# A nanobody against a helical face of corrinoid adenosyltransferase

A cysteine, the only one in the target sequence, lay among the hydrophobic and charged side chains of this site. The target was a corrinoid adenosyltransferase from the Microgenomates group, possibly a single domain, and the binder was a nanobody. Every structure and outcome here was computed, with effects judged from predicted interfaces rather than measured.

Target sequence: MSIYTKTGDKGMTSIFGGKRVPKSAIQIEAIGAVDEASSFLGFALGAEVDKTTRKRLSDIQHDLYQLMGYLAGVKLQDKELMARVSFLEKEIDCMEKALPKLTRFILPQGSEASVRLHLARVAVRRAERQVVHFLKNSQEKLAGSATILQYLNRLSDYLFVLARTFNRGEKIT

Starting nanobody: QVQLVESGGGLVQAGGSLRLSCAASGSVSDILVMGWYRQAPGKQRELVAAIINERRIVYADSVKGRFTLSRDNAKNTVYLQMNSLKPEDTAVYYCNVYIGSEYWGQGTQVTVSS

Predicted starting complex, target first:
């Protein structure tokens, strides 16, 4: 079964009524960036991580799958997504409370797990930018779009802090 | 839900040792952080040592090399071995556990005489 149709190959946006802004391309780029971020979390799961972290990363991949659906037009489950934002915030606060305070930037180096989590982090940051771009170019406001951006922003913070927990110390710049 | 039982405090002369323990019971799956904080009179509560994700152990600079944190996952118990104790280690020591919510022990007094 083919996962594609050939209608996109004809440049439909330019044929049926003059010039269009390539809004579907911007949407596809945003969804693709979120999918890429999920793939980097899968890469992080290939490293040696504890059972709790494994569960966390798998749950986050599920969240990202739902976000891709929301960006594609599926109705947003806003209360459930906000609960996921709150969960990430609590986890960050708990870990940061115990971690050494940072007074300088750190290099994204360390254990295999830590490095892979940093790759996922920067992929999430890129996805956030693509989603902002999509939302700014949308003619209709997506209900709960602020929550989507809160989630992605908080997720990048979560992955930063989580990556620190897989190192014995930090490489300061 | 989650109950924390602390033990091992007391009075000790400078240079001595104490071992604190904190046993968590109840709904204690998926423990993210276990550790110890302390509060001396007139001061803010400060981190002593914690273990995060069963992997990263963090110590306050003032206790590094003297204190050792360990965890028995089968018993959901964290231990703080305190060696080479100093009068400035005198404080109430609180067990801290995070399992989706934050839990605190009642505190145990450690007094180090000079």
């Amino acid at each position: 079964m083919s996962i594609y149709t050939k209608t996109g190959d004809k440049g439909m946006t330019s044929i049926f009524g003059g010039k269009r802004v390539p809004k579907s391309a911007i949407q596809i780029e945003a969804i693709g960036a979120v999918d890429e971020a999920s793939s980097f979390l899968g890469f992080a799961l290939g490293a040696e991580v504890d059972k709790t972290t494994r569960k966390r990363l798998s749950d986050i991949q599920h969240d990202l799958y739902q976000l891709m659906g929301y960006l594609a037009g599926v109705k947003l489950q806003d209360k459930e997504l906000m609960a996921r934002v709150s969960f990430l915030e609590k986890e960050i606060d708990c870990m940061e409370k115990a971690l050494p305070k940072l007074t300088r930037f750190i290099l994204p180096q360390g254990s295999e797990a830590s490095v892979r989590l940093h790759l996922a982090r920067v992929a999430v940051r890129r996805a956030e930018r693509q989603v902002v771009h999509f939302l700014k170019n949308s003619q209709e406001k997506l209900a709960g779009s602020a929550t989507i951006l809160q989630y992605l922003n908080r997720l990048s913070d979560y992955l930063f802090v989580l990556a620190r927990t897989f190192n014995r110390g930090e490489k300061i710049t | 839900q989650v109950q924390l039982v602390e033990s091992g405090g007391g009075l000790v002369q400078a240079g001595g040792s104490l071992r604190l323990s904190c046993a968590a019971s109840g709904s204690v799956s998926d423990i993210l952080v276990m550790g110890w904080y302390r509060q001396a009179p007139g001061k803010q509560r400060e981190l002593v040592a914690a273990i995060i994700n069963e992997r990263r152990i963090v110590y306050a600079d003032s206790v590094k090399g003297r204190f050792t944190l360990s965890r028995d996952n089968a018993k959901n118990t964290v231990y703080l071995q305190m060696n080479s104790l100093k009068p400035e280690d005198t404080a109430v020591y609180y067990c801290n556990v995070y399992i989706g919510s934050e839990y605190w022990g009642q505190g145990t007094q450690v007094t180090v005489s000079s």

Numbering runs sequentially along each chain, without an antibody scheme. All changes were to the binder, each candidate being built on the best design so far.

## CDR2 and its neighbouring loops

With L32V in CDR1 and R55Y in CDR2, the first candidate was predicted to form its complex less readily than the starting design. Binder L32 had rested against target M95, and binder R55 against target F166. No reliable pose emerged, and the two changes could not be separated.

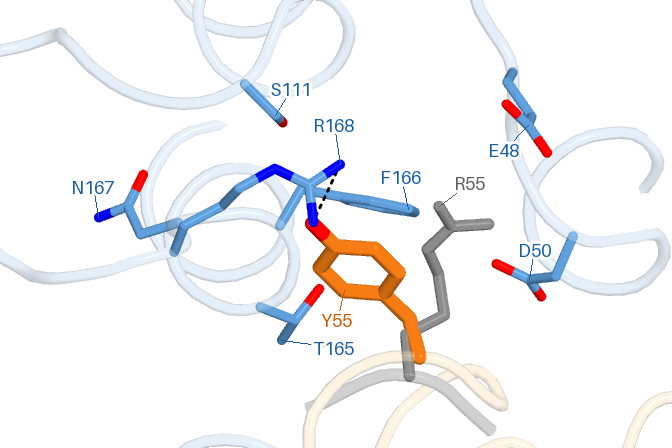
R55Y near target D50, T165 and F166, with the old side chain gray, the new one orange and target residues blue. The close-ups each come from a single predicted structure, whose polar contacts are dashed; the text counts only contacts that most of the models share.

The next candidate paired R55Y with I99T in CDR3, and predicted binding declined. Binder I99 had made no consistent target contact, which cast suspicion on position 55, but the placement was too uncertain to show new contacts.

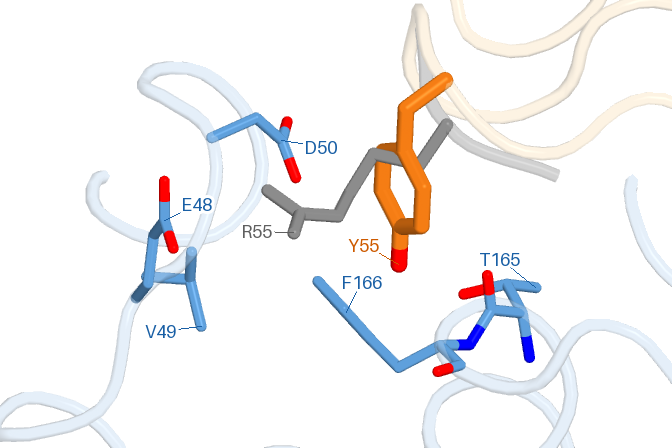
R55Y near target T165 and F166, with the variant overlaid on the earlier pose.

Against the starting design, the CDR2 pair N53F and R56W was expected to bind worse. Binder N53 had touched target D50 and hydrogen-bonded to T165. Binder R56 had formed a salt bridge with target E170 and hydrogen bonds to the backbone of R164 and N167. Aromatic rings could hardly reproduce this polar network, which may explain why no dependable pose was found.

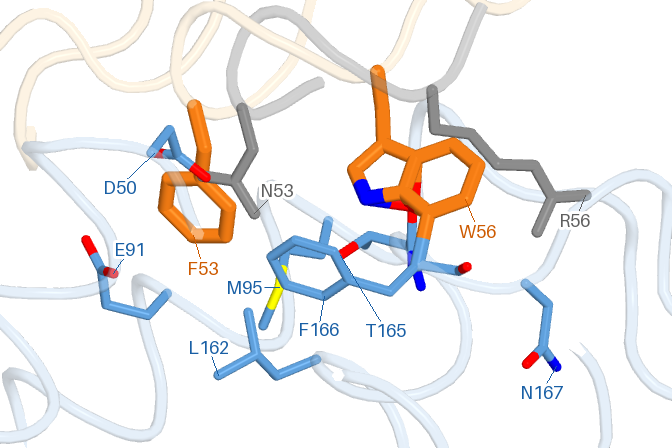
R56W and N53F near target D50, T165, F166 and N167.

With R55Y alone, the complex was predicted to form less readily. The binder again lacked a clear placement, so this change was enough to account for the earlier declines that included it. A rigid ring may have fitted beside target F166 less easily than flexible arginine.

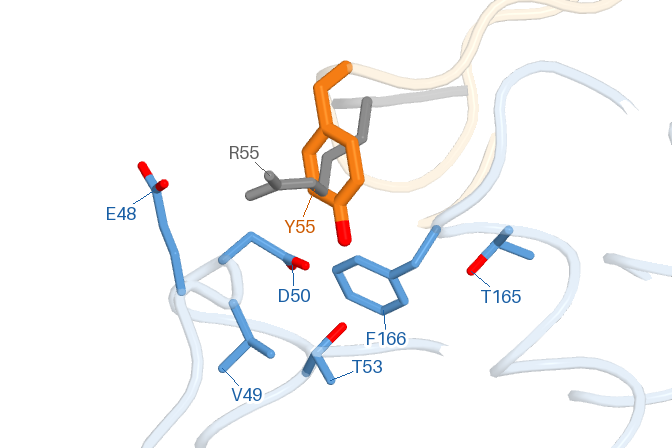
R55Y near target D50, T165 and F166, superimposed on the earlier pose.

## Contacts along the target helices

The change Y98F in CDR3 brought a decline in predicted binding. The tyrosine had lain across target K90, E91 and C94, whereas the phenylalanine variant could not be placed with confidence. Only a hydroxyl was removed, suggesting that a polar tip mattered on this charged stretch of helix.

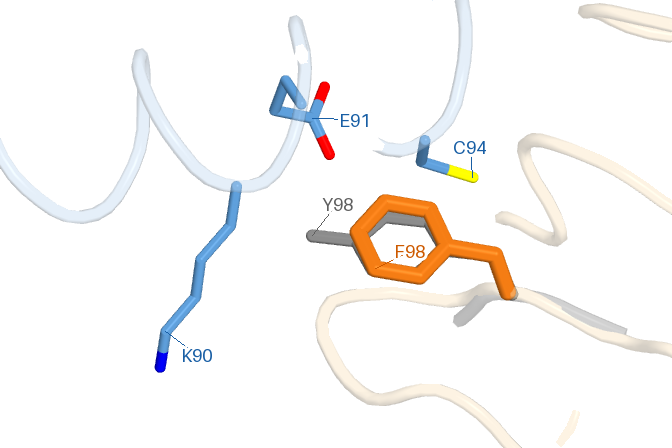
Y98F beside target K90, E91 and C94, overlaid on the earlier pose.

Compared with the starting design, R56T was modelled to bind worse. The binder's arginine had run past target L99 and T165 to reach the loop bearing N167 and E170. Short, uncharged threonine probably could not replace it, even though it removed a positive charge near target R164. The pose was unresolved.

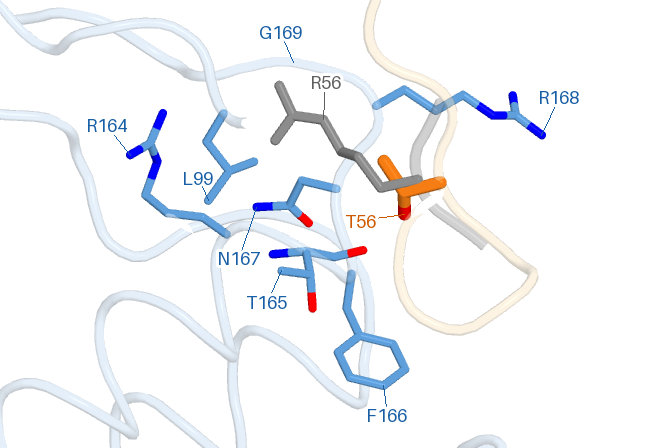
R56T near target L99, R164, T165 and N167, laid onto the earlier pose.

With D30N in CDR1 and V58T in CDR2, the complex was predicted to form more readily. Binder D30 had only grazed target T52 and R56, whereas N30 settled against T52. Binder T58 kept valine's contacts with target A98 and P100, lost that with L99, and added a hydrogen bond to the A98 backbone. Threonine offers a hydroxyl on a valine-like shape, which plausibly suited this helix end, although neither change was tested alone. This became the best design so far.

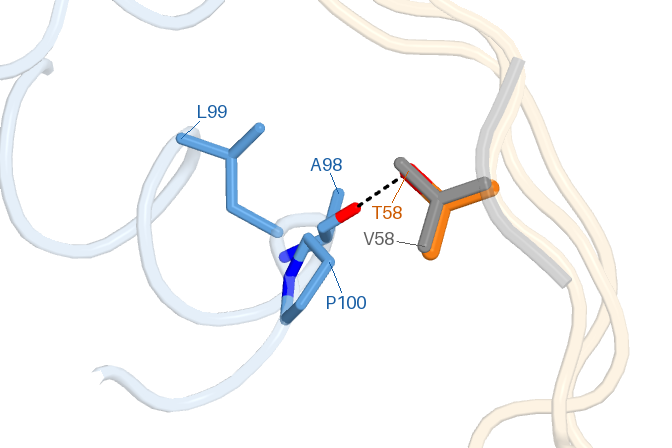
V58T beside target A98, L99 and P100.

The CDR2 change I52W produced a large decline in predicted binding. Isoleucine had nestled against target A98, L99 and T165. The much larger indole probably overfilled this mostly nonpolar space, and no credible pose remained.

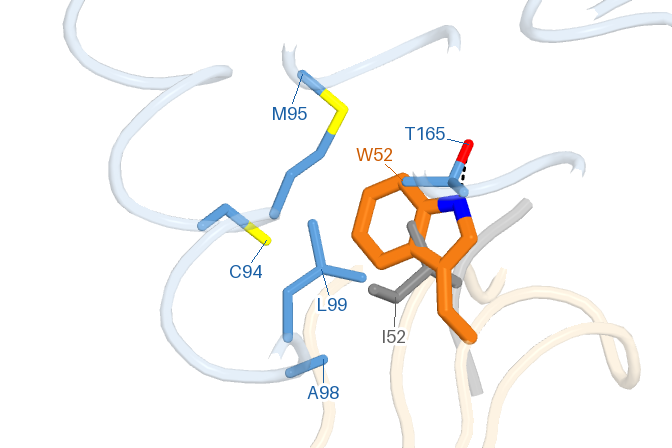
I52W among target M95, A98, L99 and T165.

Versus the best design so far, L32Y with the CDR2 change A50M was expected to bind worse. Binder L32 had contacted target T52 and M95, while A50 had just brushed target A98. The nanobody adopted a different pose, with Y32 against target E36, S39 and F40 and hydrogen-bonded to S39, and M50 against target L119. The added bulk may have been incompatible with the original site.

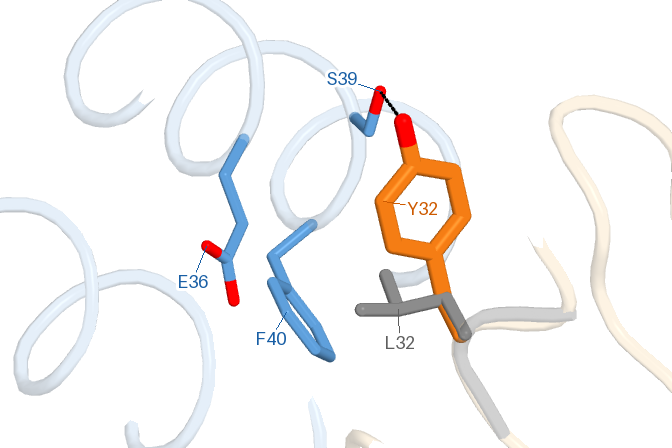
L32Y near target E36, S39 and F40, with the old binder laid onto the new pose.

## CDR3 and CDR1

With G100R in CDR3, the complex was predicted to form less readily. Glycine had skirted target R56, F87, K90 and E91, and arginine made only glancing contact with R56 and F87. The backbone of binder I99 gained a hydrogen bond to target R56, but a positive charge so near that arginine may have outweighed it.

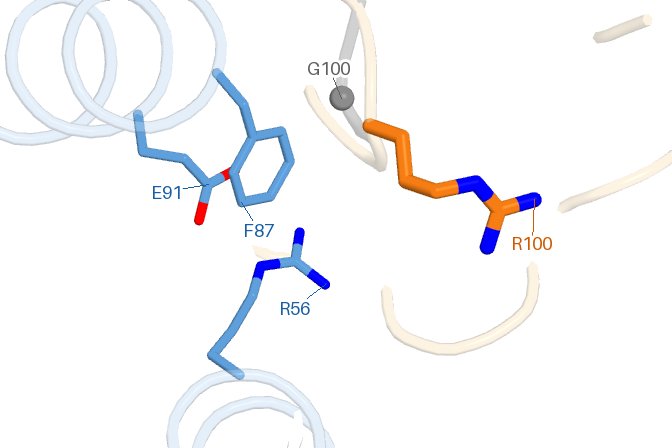
G100R near target R56, F87 and E91.

Combining L32V with I99T gave a large improvement in predicted binding. Binder V32 kept its contact with target M95 but left T52, neighbouring V33 shifted from target C94 to M95, and binder N53 lost touch with target D50. Position 99, previously without a stable contact, hydrogen-bonded through its backbone to target R56, though isoleucine had managed this in the preceding candidate. The smaller valine may have let CDR1 sit more snugly on M95, but the credit could not be divided. Both changes, previously tried only alongside R55Y, were carried forward.

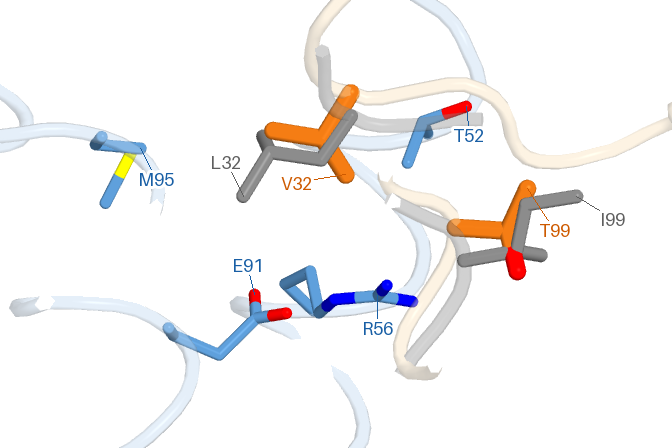
L32V and I99T near target T52, R56, E91 and M95.

Relative to this new best design so far, Y98R was predicted to bind far worse. The tyrosine had covered target K90, E91 and C94 and by now hydrogen-bonded to both the side chain and backbone of E91. Arginine gave no trustworthy pose. Together with Y98F, this suggested a need for both ring and hydroxyl.

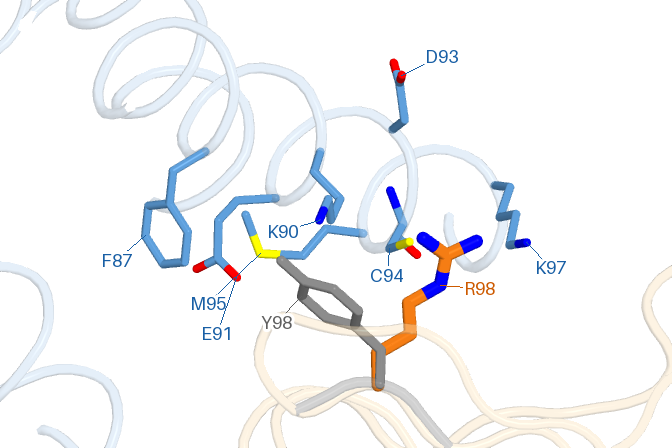
Y98R near target K90, E91, C94 and K97, superimposed on the earlier pose.

## The surface around target M95 and T165

With R55S, the complex was predicted to form more readily. Serine preserved the contact with target F166 and added a hydrogen bond to the T165 backbone, while binder N53 gained one to target T53. Binder R56 lost contact with target R168, and binder T58 with target P100. A small hydroxyl side chain apparently reached the backbone where arginine had not and tyrosine may have been too bulky. This became the best design so far.

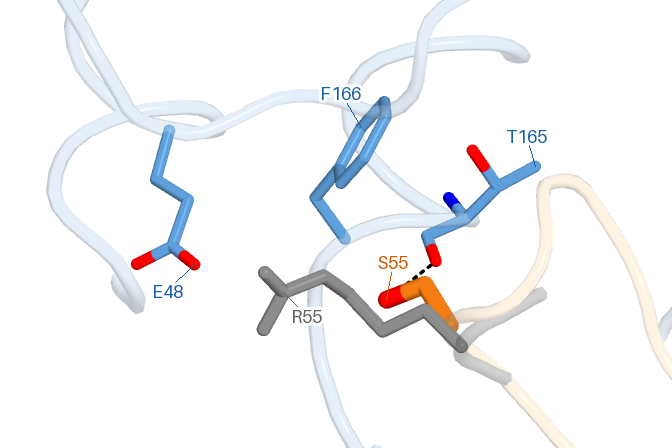
R55S near target E48, T165 and F166.

Introducing I52F with Y98F caused a large decline in predicted binding and left the pose undetermined. Binder I52 had sat among target M95, A98, L99 and T165, and binder Y98 had hydrogen-bonded to target E91. Crowding at position 52 would agree with I52W, but Y98F had already been unfavorable alone.

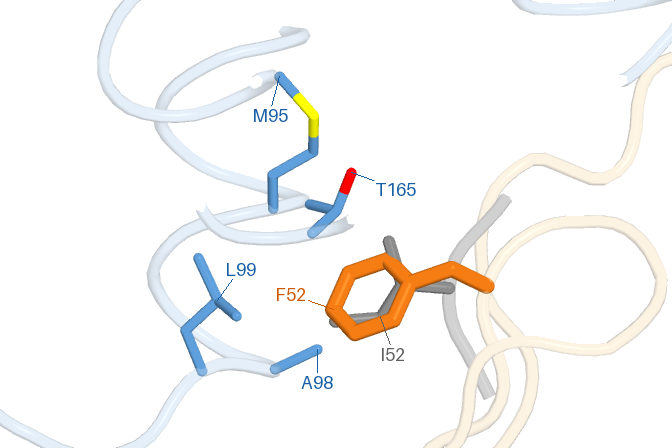
I52F among target M95, A98, L99 and T165.

Against the best design so far, V32L with the CDR3 change S101T was expected to bind far worse. Leucine regained target T52 and still touched M95, while position 101 had no consistent contact either way. Binder V33 and I52 both lost M95, and binder E54 lost target D50, although binder A50 and T58 gained target A98 and binder R56 gained N167. Leucine may have held its neighbours off the methionine, but S101T could not be excluded as a cause.

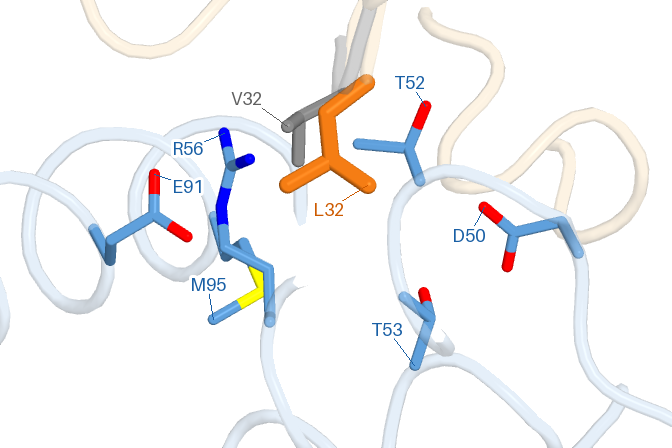
V32L near target T52, T53 and M95.

With N53L and Y98F, the complex was predicted to form far less readily, and no convincing pose was obtained. Binder N53 had touched target F166 and hydrogen-bonded to T53 and T165. Leucine's side chain cannot form such bonds, and phenylalanine lacks the hydroxyl for target E91, so either loss could have contributed.

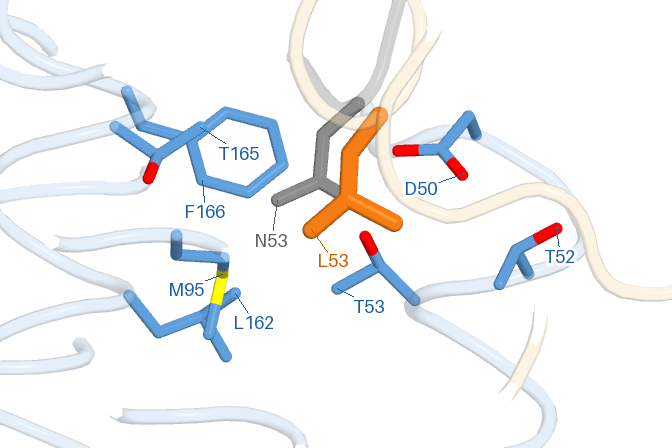
N53L near target T53, T165 and F166.

## What the target favored

The best design overall carried D30N, L32V, R55S, V58T and I99T. It had a confidently modelled interface and was predicted to bind far better than the start.

Final nanobody: QVQLVESGGGLVQAGGSLRLSCAASGSVSNIVVMGWYRQAPGKQRELVAAIINESRITYADSVKGRFTLSRDNAKNTVYLQMNSLKPEDTAVYYCNVYTGSEYWGQGTQVTVSS

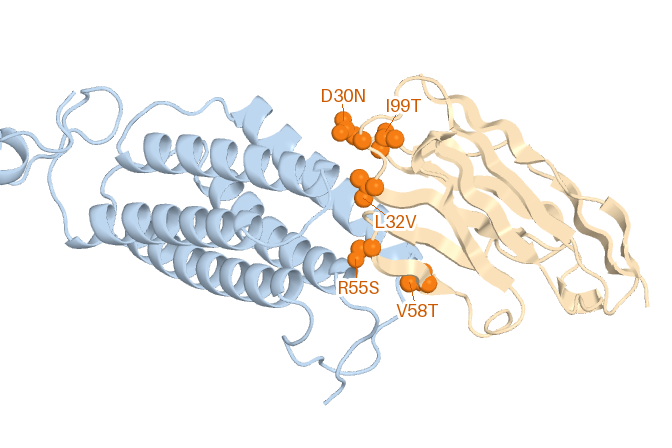
The final complex, with the target pale blue, the binder pale orange and side chains differing from the start as orange spheres.

The predictions favored compact aliphatic side chains around target M95, supplied by binder V32, V33 and I52. Around them, they favored small polar residues: binder N53 for target T53 and T165, S55 for the T165 backbone and, less certainly, T58 for the A98 backbone. Binder R56 appeared to need its length and charge to reach the target loop and E170, and binder Y98 its ring and hydroxyl for C94 and E91. Binder Y37 and E102 on target K97, and L47 on target A98, completed the interface but were never varied.

The predictions argued against aromatic bulk at binder positions 52 and 55, and against arginine at 98 or 100. On evidence from paired changes only, they also disfavored anything larger than valine at 32 and nonpolar side chains at 53.